User: How does this starting nanobody sit on its target, an iron chaperone from Aerococcaceae?

Target: MQAYIQELQNPIQAQQLQQIYDLIQTEFPKLEYAVKWNQPMFLDHGTYIIGFSVSKHYVNVAPEIATMEHFAAEIQARQYATTKNYLKLGATDTVDLDLIRRMIAFNIEEKKDYQKFWR

Nanobody: QVQLQESGGGLVQAGGSLRLSCTASGRTDDIGFMGWFRQAPGKDREFVAAIELSGGSTDNAGSVKGRFTISRDNAKNTVYLQMNSLKPEDTAVYYCAADAFAFIHRVDYVDYWGQGTQVTVSS

This is the structural model for those sequences.
């Protein structure tokens, strides 16, 4: 993950992802790092917990549809751009680390007995 | 947002070939993947092929592996599906798909859809 961040061209996006990676390293050290489809992601016992992509204007945070729905009111309160699959961090957005922490914790608990990669 | 336009569908005999095109317009620098799904009569929409736009990595459904090839022209915001050795069971509406994340192989994760183009393979 650190190597992925270091290759990013946009320093704002690098800082946004660095904050999230620092959170994961500190509070979720048991998550496994993987790269699939050129996309960094974090797994628990082989199941997908959270992943990231970077486009020109956004860092995309993808916690799966069910998690987006569960936190929909809080996501809306932060006024992040979204799709049904992920929230989008633009250049002026503050990273809500508490929301991301709760999304990760929610997925770890919801998927603790889950055997497939995707929900 | 992003608009997708397919072309190249039609009628072809079994064993023949077709080339589908899909051109993206709008905020295309915010998509990372493009691909193709298809829907045969009476069936669910299914994944066919996808390409990661920056690195060119591809994936194909097992049923089309070795027969269909996805490629890209980033300067034209266009992806192509070269369909060879076509079979009657390849008859379907083919939909272009685009997404910012690696989940494009799942119908429920696709952000943007084209209108579809009919491919009919006669025996």
């Amino acid at each position: 993950m650190q190597a992925y961040i270091q290759e990013l061209q946009n320093p704002i996006q690098a800082q946004q992802l660095q904050q999230i990676y620092d959170l994961i390293q500190t509070e979720f050290p048991k998550l496994e790092y993987a790269v699939k489809w050129n996309q960094p992601m974090f797994l628990d016992h082989g199941t997908y917990i959270i992943g990231f992509s970077v486009s020109k204007h956004y860092v995309n945070v993808a916690p799966e549809i069910a998690t987006m729905e569960h936190f929909a009111a809080e996501i809306q309160a932060r006024q992040y751009a979204t799709t049904k699959n992920y929230l989008k961090l633009g250049a002026t957005d503050t990273v809500d680390l508490d929301l991301i922490r709760r999304m990760i914790a929610f997925n770890i608990e919801e998927k603790k007995d889950y055997q497939k990669f995707w929900r | 947002q992003v608009q997708l336009q397919e072309s190249g569908g039609g009628l072809v005999q079994a064993g023949g070939s077709l080339r589908l095109s899909c051109t993206a317009s709008g905020r295309t620098d915010d998509i990372g993947f493009m691909g193709w799904f298809r829907q045969a009569p009476g069936k669910d929409r299914e994944f066919v092929a996808a390409i990661e736009l920056s690195g060119g990595s591809t994936d194909n459904a097992g049923s089309v592996k070795g027969r269909f090839t996805i490629s890209r022209d980033n300067a034209k915001n266009t992806v192509y599906l070269q369909m060879n050795s076509l079979k009657p069971e390849d008859t379907a509406v083919y939909y272009c798909a685009a997404d910012a994340f690696a989940f494009i192989h799942r119908v429920d994760y696709v952000d943007y859809w084209g209108q579809g183009t009919q491919v009919t393979v006669s025996s």

Reply: Mostly through CDR3. With each chain numbered sequentially, binder F101 rests on target strand residues including F52, S53 and A62, while binder F103, H105 and R106 gather around target W118. CDR1 reaches target S55, K56 and Y58, and both CDR1 and CDR2 touch target W37. All structures and binding effects here are computed, not measured, and may be mistaken.

User: What does the first round, F103->L in the binder's CDR3, do?

Reply: F103 packs against target Y48 and W118. The mutation is predicted to be deleterious, and the nanobody has no reliable placement. Leucine may be too small to bridge those aromatic rings.

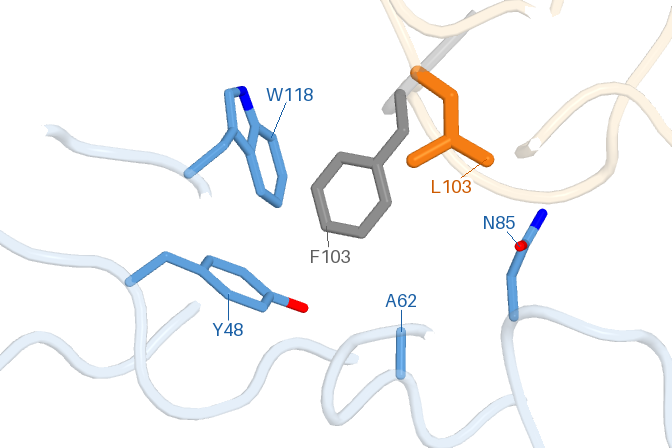
F103->L, with the old side chain gray, the new one orange, and target Y48, A62, N85 and W118 blue. Only one of the repeated predictions is pictured each time, with dashes for its possible hydrogen bonds; the discussion ignores those that don't recur across predictions.

User: And F103->W?

Reply: Replacing the same ring between target Y48 and W118 is predicted to be neutral. Tryptophan keeps both partners, adds target A62, E64 and N85, and hydrogen-bonds to Y86. There seems to be room, but extra contact brings no clear gain, so F103 stays.

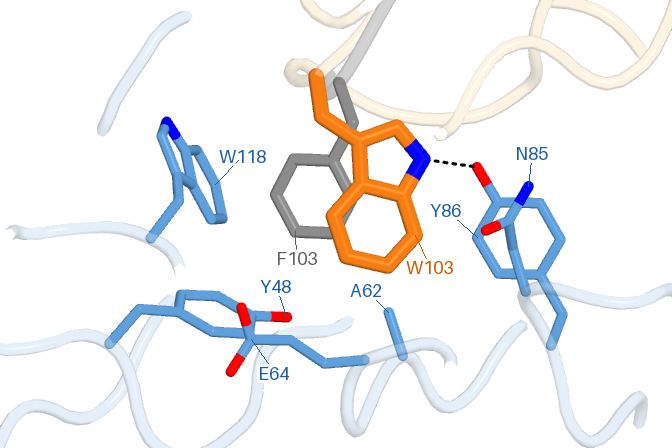
F103->W beside target Y48, E64, Y86 and W118.

User: What about F101->M + A102->G + H105->G + R106->V?

Reply: In CDR3, F101 covers the target's strands, A102 touches target W37 and Q39, and H105 and R106 contact target W118. The variant scores below the starting design. No dependable pose emerges, and the four mutations cannot be judged separately.

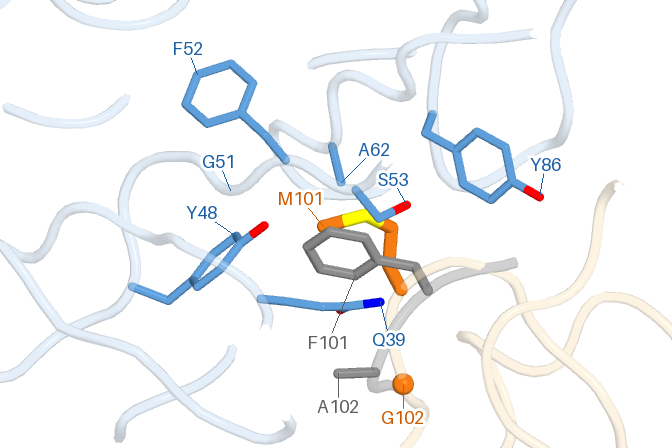
F101->M and A102->G near target Q39, F52, S53 and Y86.

User: How does D108->E fare?

Reply: This CDR3 aspartate hydrogen-bonds to target K84 through its backbone. Predicted affinity is about unchanged, and the mutation is not kept. Glutamate only grazes target I65 and K84, so its extra length apparently finds little use.

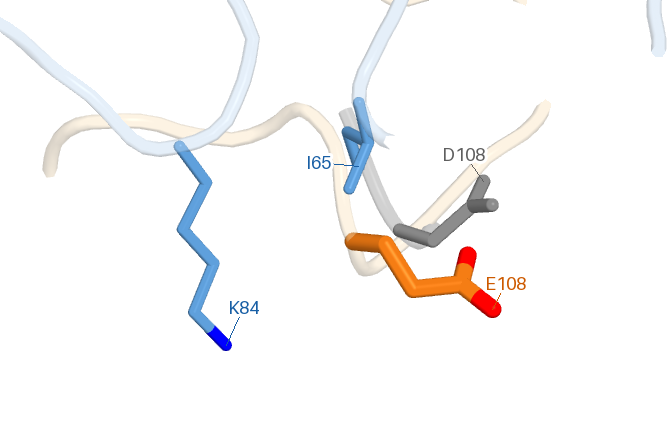
D108->E beside target I65 and K84.

User: What happens with A100->K + R106->E?

Reply: A100 lies against target Y86, its backbone bonded to target S53. R106 rests on target W118 and bonds to the backbone of R119. The pair is expected to reduce affinity. The pose is uncertain; crowding at 100 or the charge reversal at 106 could be responsible.

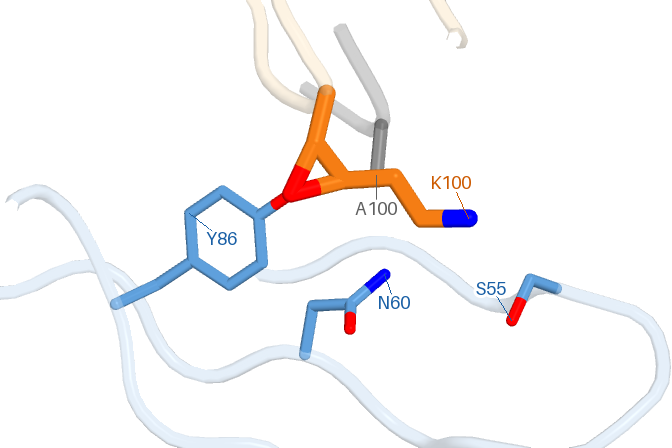
A100->K near target S55, N60 and Y86.

User: And S54->N + Y109->R?

Reply: S54 in CDR2 brushes target N38, while Y109 in CDR3 packs on target I65 and hydrogen-bonds to E64 and N85. This variant ranks lower, with no trustworthy pose. Losing the better-connected tyrosine is the likelier cause, though it is not isolated.

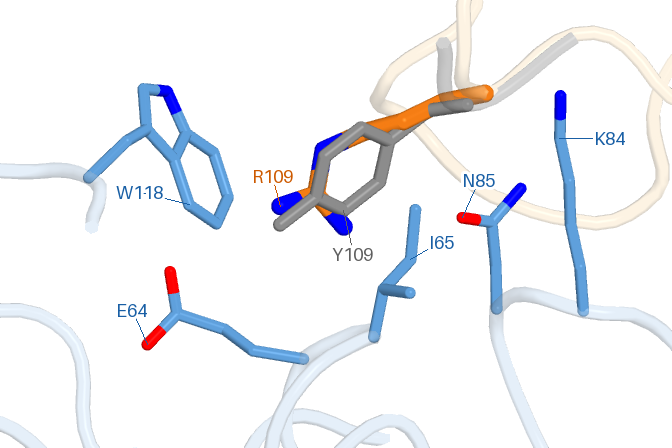
Y109->R near target E64, I65 and N85.

User: What of F101->M + A102->G + H105->Y + R106->L?

Reply: These again replace the contacts with the target's strands, W37 and W118. The set is predicted to be deleterious and yields no settled pose. Larger side chains at 105 and 106 do not rescue the round 3 combination.

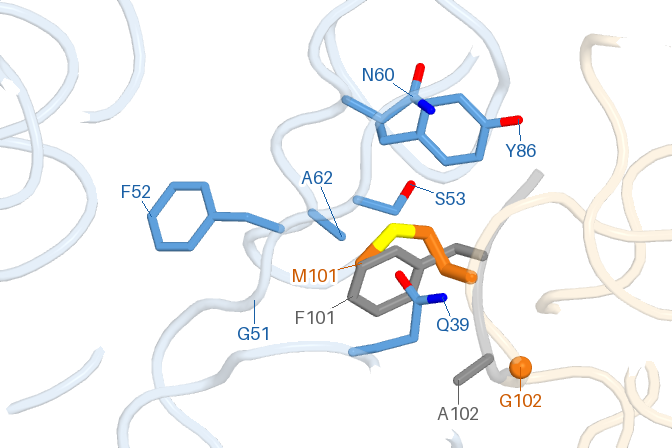
F101->M and A102->G near target F52, S53, A62 and Y86.

User: What does F101->N do alone?

Reply: F101 spreads over target Q39, Y48, G51, F52, S53, A62 and Y86. Asparagine scores below it, and the placement becomes unreliable. A short polar amide probably cannot cover a patch that suits a larger nonpolar group.

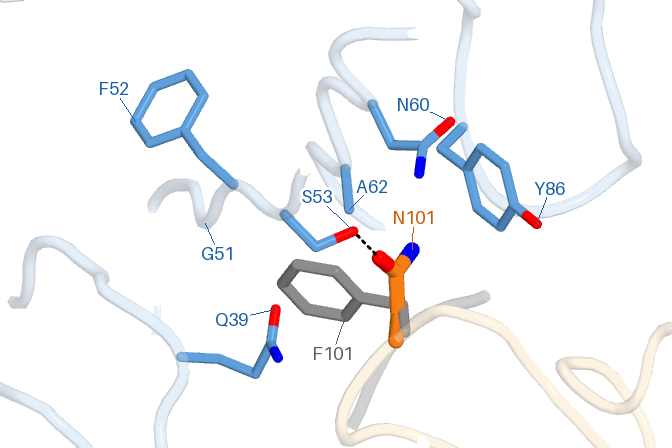
F101->N over target F52, S53, A62 and Y86.

User: How about D30->Q + D111->V?

Reply: D30 in CDR1 hydrogen-bonds to target S55 and touches Y58. D111 in CDR3 touches target T83 and hydrogen-bonds to Y86. Together the mutations are expected to reduce affinity. With no firm pose, the loss of either carboxylate is a plausible explanation.

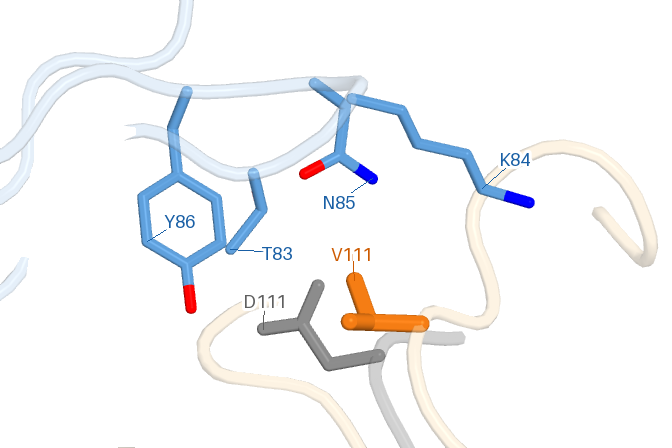
D111->V near target T83, K84, N85 and Y86.

User: And D29->L + A100->Y + R106->D + D111->T?

Reply: D29 in CDR1 forms a salt bridge with target K56, A100 and D111 flank target Y86, and R106 meets target W118. The variant ranks far lower and cannot be placed with confidence. Lost polar contacts and added bulk at 100 may both contribute.

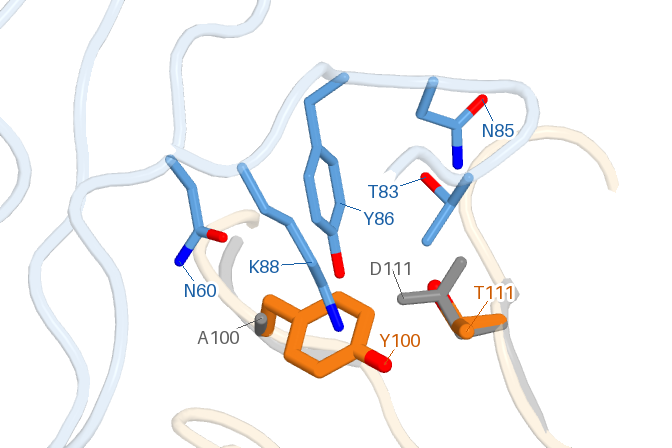
A100->Y and D111->T laid onto the earlier design's pose, near target N60, T83, Y86 and K88.

User: What does R27->N do?

Reply: R27 in CDR1 only skims target H57 and Y58. The mutation is predicted to be neutral and is not kept. Asparagine makes no lasting contact, suggesting that this position contributes little here.

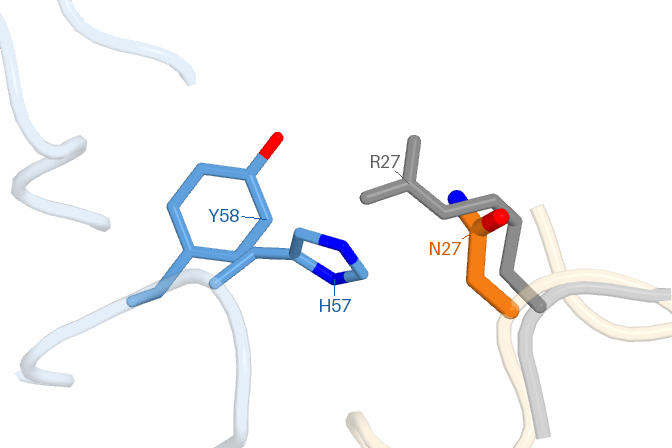
R27->N near target H57 and Y58.

User: What about R27->Y + D29->S + F101->N + D108->T?

Reply: R27 is peripheral, D29 pairs with target K56, F101 covers the target's strands, and D108 bonds to target K84. The combination scores far below the starting design, without a credible pose. F101->N is unfavorable alone, and losing the salt bridge may compound it.

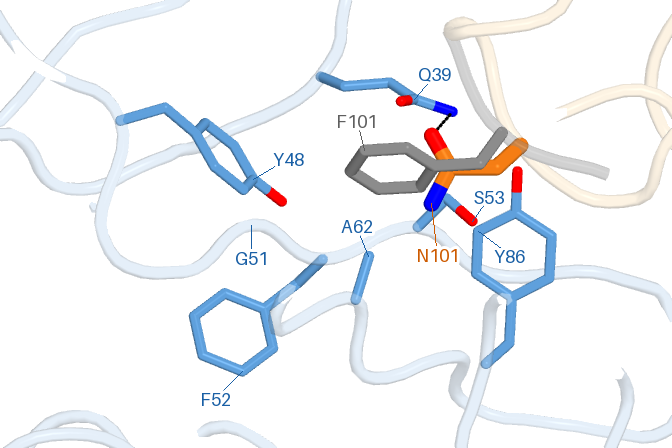
F101->N near target Q39, Y48, F52 and Y86.

User: How does D111->E fare?

Reply: D111 touches target T83 and hydrogen-bonds to Y86. The mutation is expected to enhance affinity, making this the best design so far. Glutamate keeps T83 but not Y86, while binder F101 gains target M41 and F103 gains target N85. The longer acid may let CDR3 settle differently; its own contacts do not explain the gain.

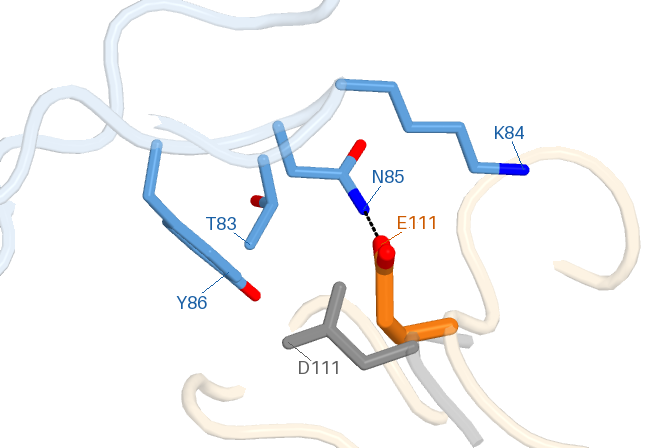
D111->E near target T83, K84, N85 and Y86.

User: With E111 in place, what does D30->K + H105->Y do?

Reply: D30 bonds to target S55, and H105 now rests on target W37. The pair is predicted to be strongly deleterious, with no reliable pose. Lysine cannot accept a hydrogen bond and brings positive charge near target K56, though the tyrosine may share the blame.

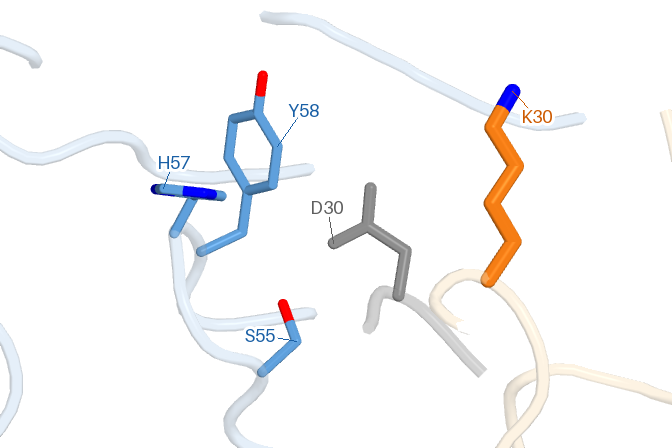
D30->K near target S55, H57 and Y58.

User: And E52->H + A102->G + F103->R + R106->L?

Reply: E52 in CDR2 hydrogen-bonds to target N38, and A102 touches target W37. F103 sits among target Y48, E64, Y86 and W118, and R106 also leans on W118. The variant ranks far higher, and all four mutations enter the best design so far.

R103 forms a salt bridge with target E64, packs on W118 and bonds to the backbone of R119. H52 packs on target W37, G102 makes only light contact, and L106 has no steady partner. Binder D108 also gains a salt bridge with target K84. Arginine plausibly suits a site offering both an acid and an aromatic face, but no mutation can be credited alone.

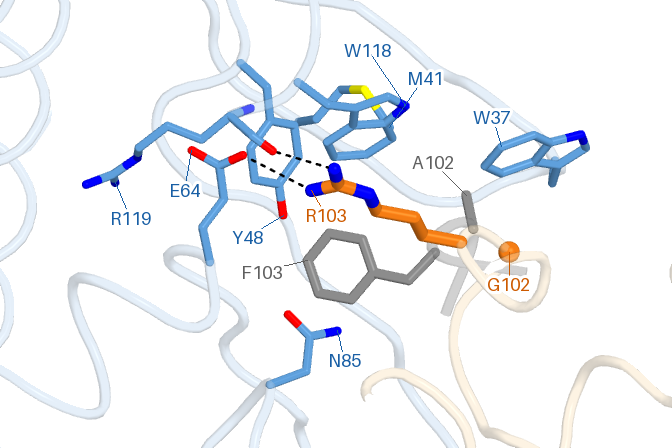
F103->R and A102->G near target W37, E64, W118 and R119.

User: From there, what about D29->Q + S57->E + D99->A + D108->E?

Reply: D29 contacts target K56, and S57 in CDR2 grazes target W37. In CDR3, D99 hydrogen-bonds to target Y86 and D108 pairs with target K84. The set is expected to reduce affinity sharply. Q29 still holds K56 and E57 packs on W37, but A99 loses the Y86 bond, and E108 trades its salt bridge for contact with target I65. Those polar losses probably outweigh the new packing.

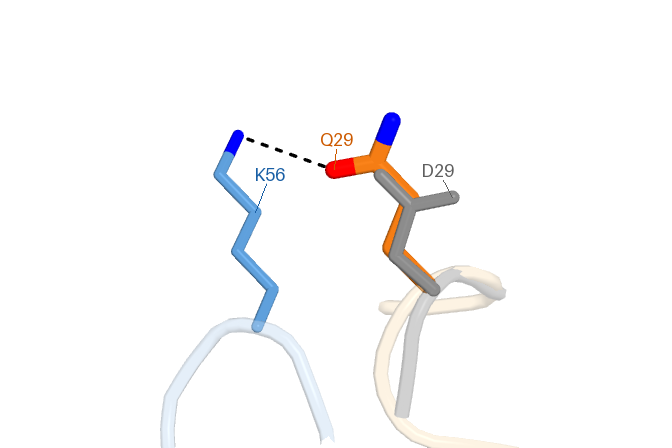
D29->Q beside target K56.

User: And D108->E + Y112->S?

Reply: D108 has its salt bridge to target K84, while Y112 in CDR3 just reaches target K88. This scores far below the best design so far, and the pose is uncertain. Although D108->E is neutral in round 4, it may now disturb a salt bridge that was absent there. Y112 could also support the loop.

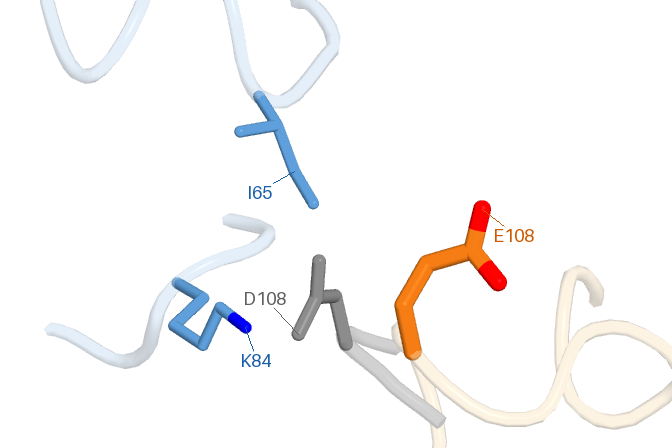
D108->E near target I65 and K84.

User: What does D29->E + F101->M do?

Reply: D29 touches target K56 with a backbone-to-backbone hydrogen bond, and F101 covers target F52, S53, N60, A62 and Y86. The pair is predicted to be beneficial and is kept. E29 adds a salt bridge to K56, perhaps through its longer reach. M101 retains all those partners except N60, so a flexible nonpolar side chain seems to serve here. Their separate contributions are unknown.

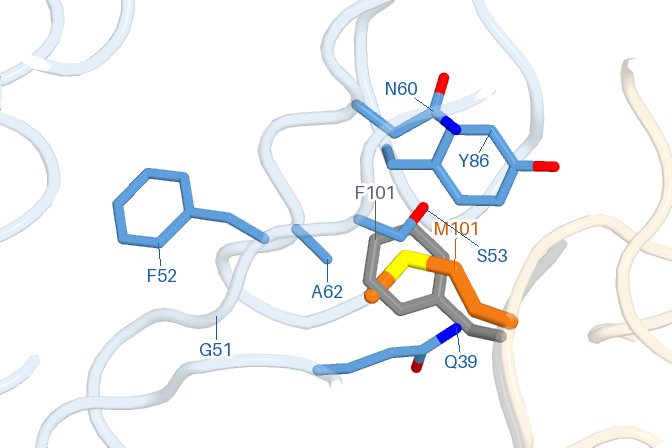
F101->M over target F52, S53, A62 and Y86.

User: Which design is best overall?

Reply: The one carrying D29->E + E52->H + F101->M + A102->G + F103->R + R106->L + D111->E. It ranks far higher than the start, with a confidently predicted interface.

Final design: QVQLQESGGGLVQAGGSLRLSCTASGRTEDIGFMGWFRQAPGKDREFVAAIHLSGGSTDNAGSVKGRFTISRDNAKNTVYLQMNSLKPEDTAVYYCAADAMGRIHLVDYVEYWGQGTQVTVSS

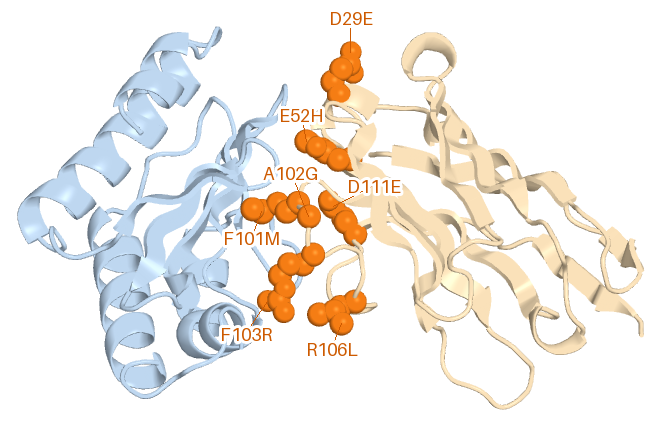
The final complex, with the target pale blue, the binder pale orange, and side chains that differ from the start as orange spheres.

User: So what does this target want from a binder?

Reply: The predictions favor a sizeable nonpolar side chain at binder 101, methionine or phenylalanine, over target F52, S53, A62 and Y86. At 103 they favor a long side chain against target W118. Aromatic rings serve, but the best design uses arginine, which also pairs with target E64.

Around that core they favor acids: E29 for target K56, D30 for S55 and H57, D99 for Y86, D108 for K84, and E111 for Y86 and K88, both of which it reaches in the final model. Binder F33 and H52 cover target W37, and Y109 lies on target I65 and N85. Much of this rests on combined mutations and modelled contacts, and only D111->E is shown to help alone.

The clearest things to avoid are asparagine at 101 and leucine at 103. Bulk at 100, removing the acids at 30, 99 or 111, replacing Y109, and lengthening D108 once it pairs with target K84 also appear in lower-ranking variants, though always alongside other mutations.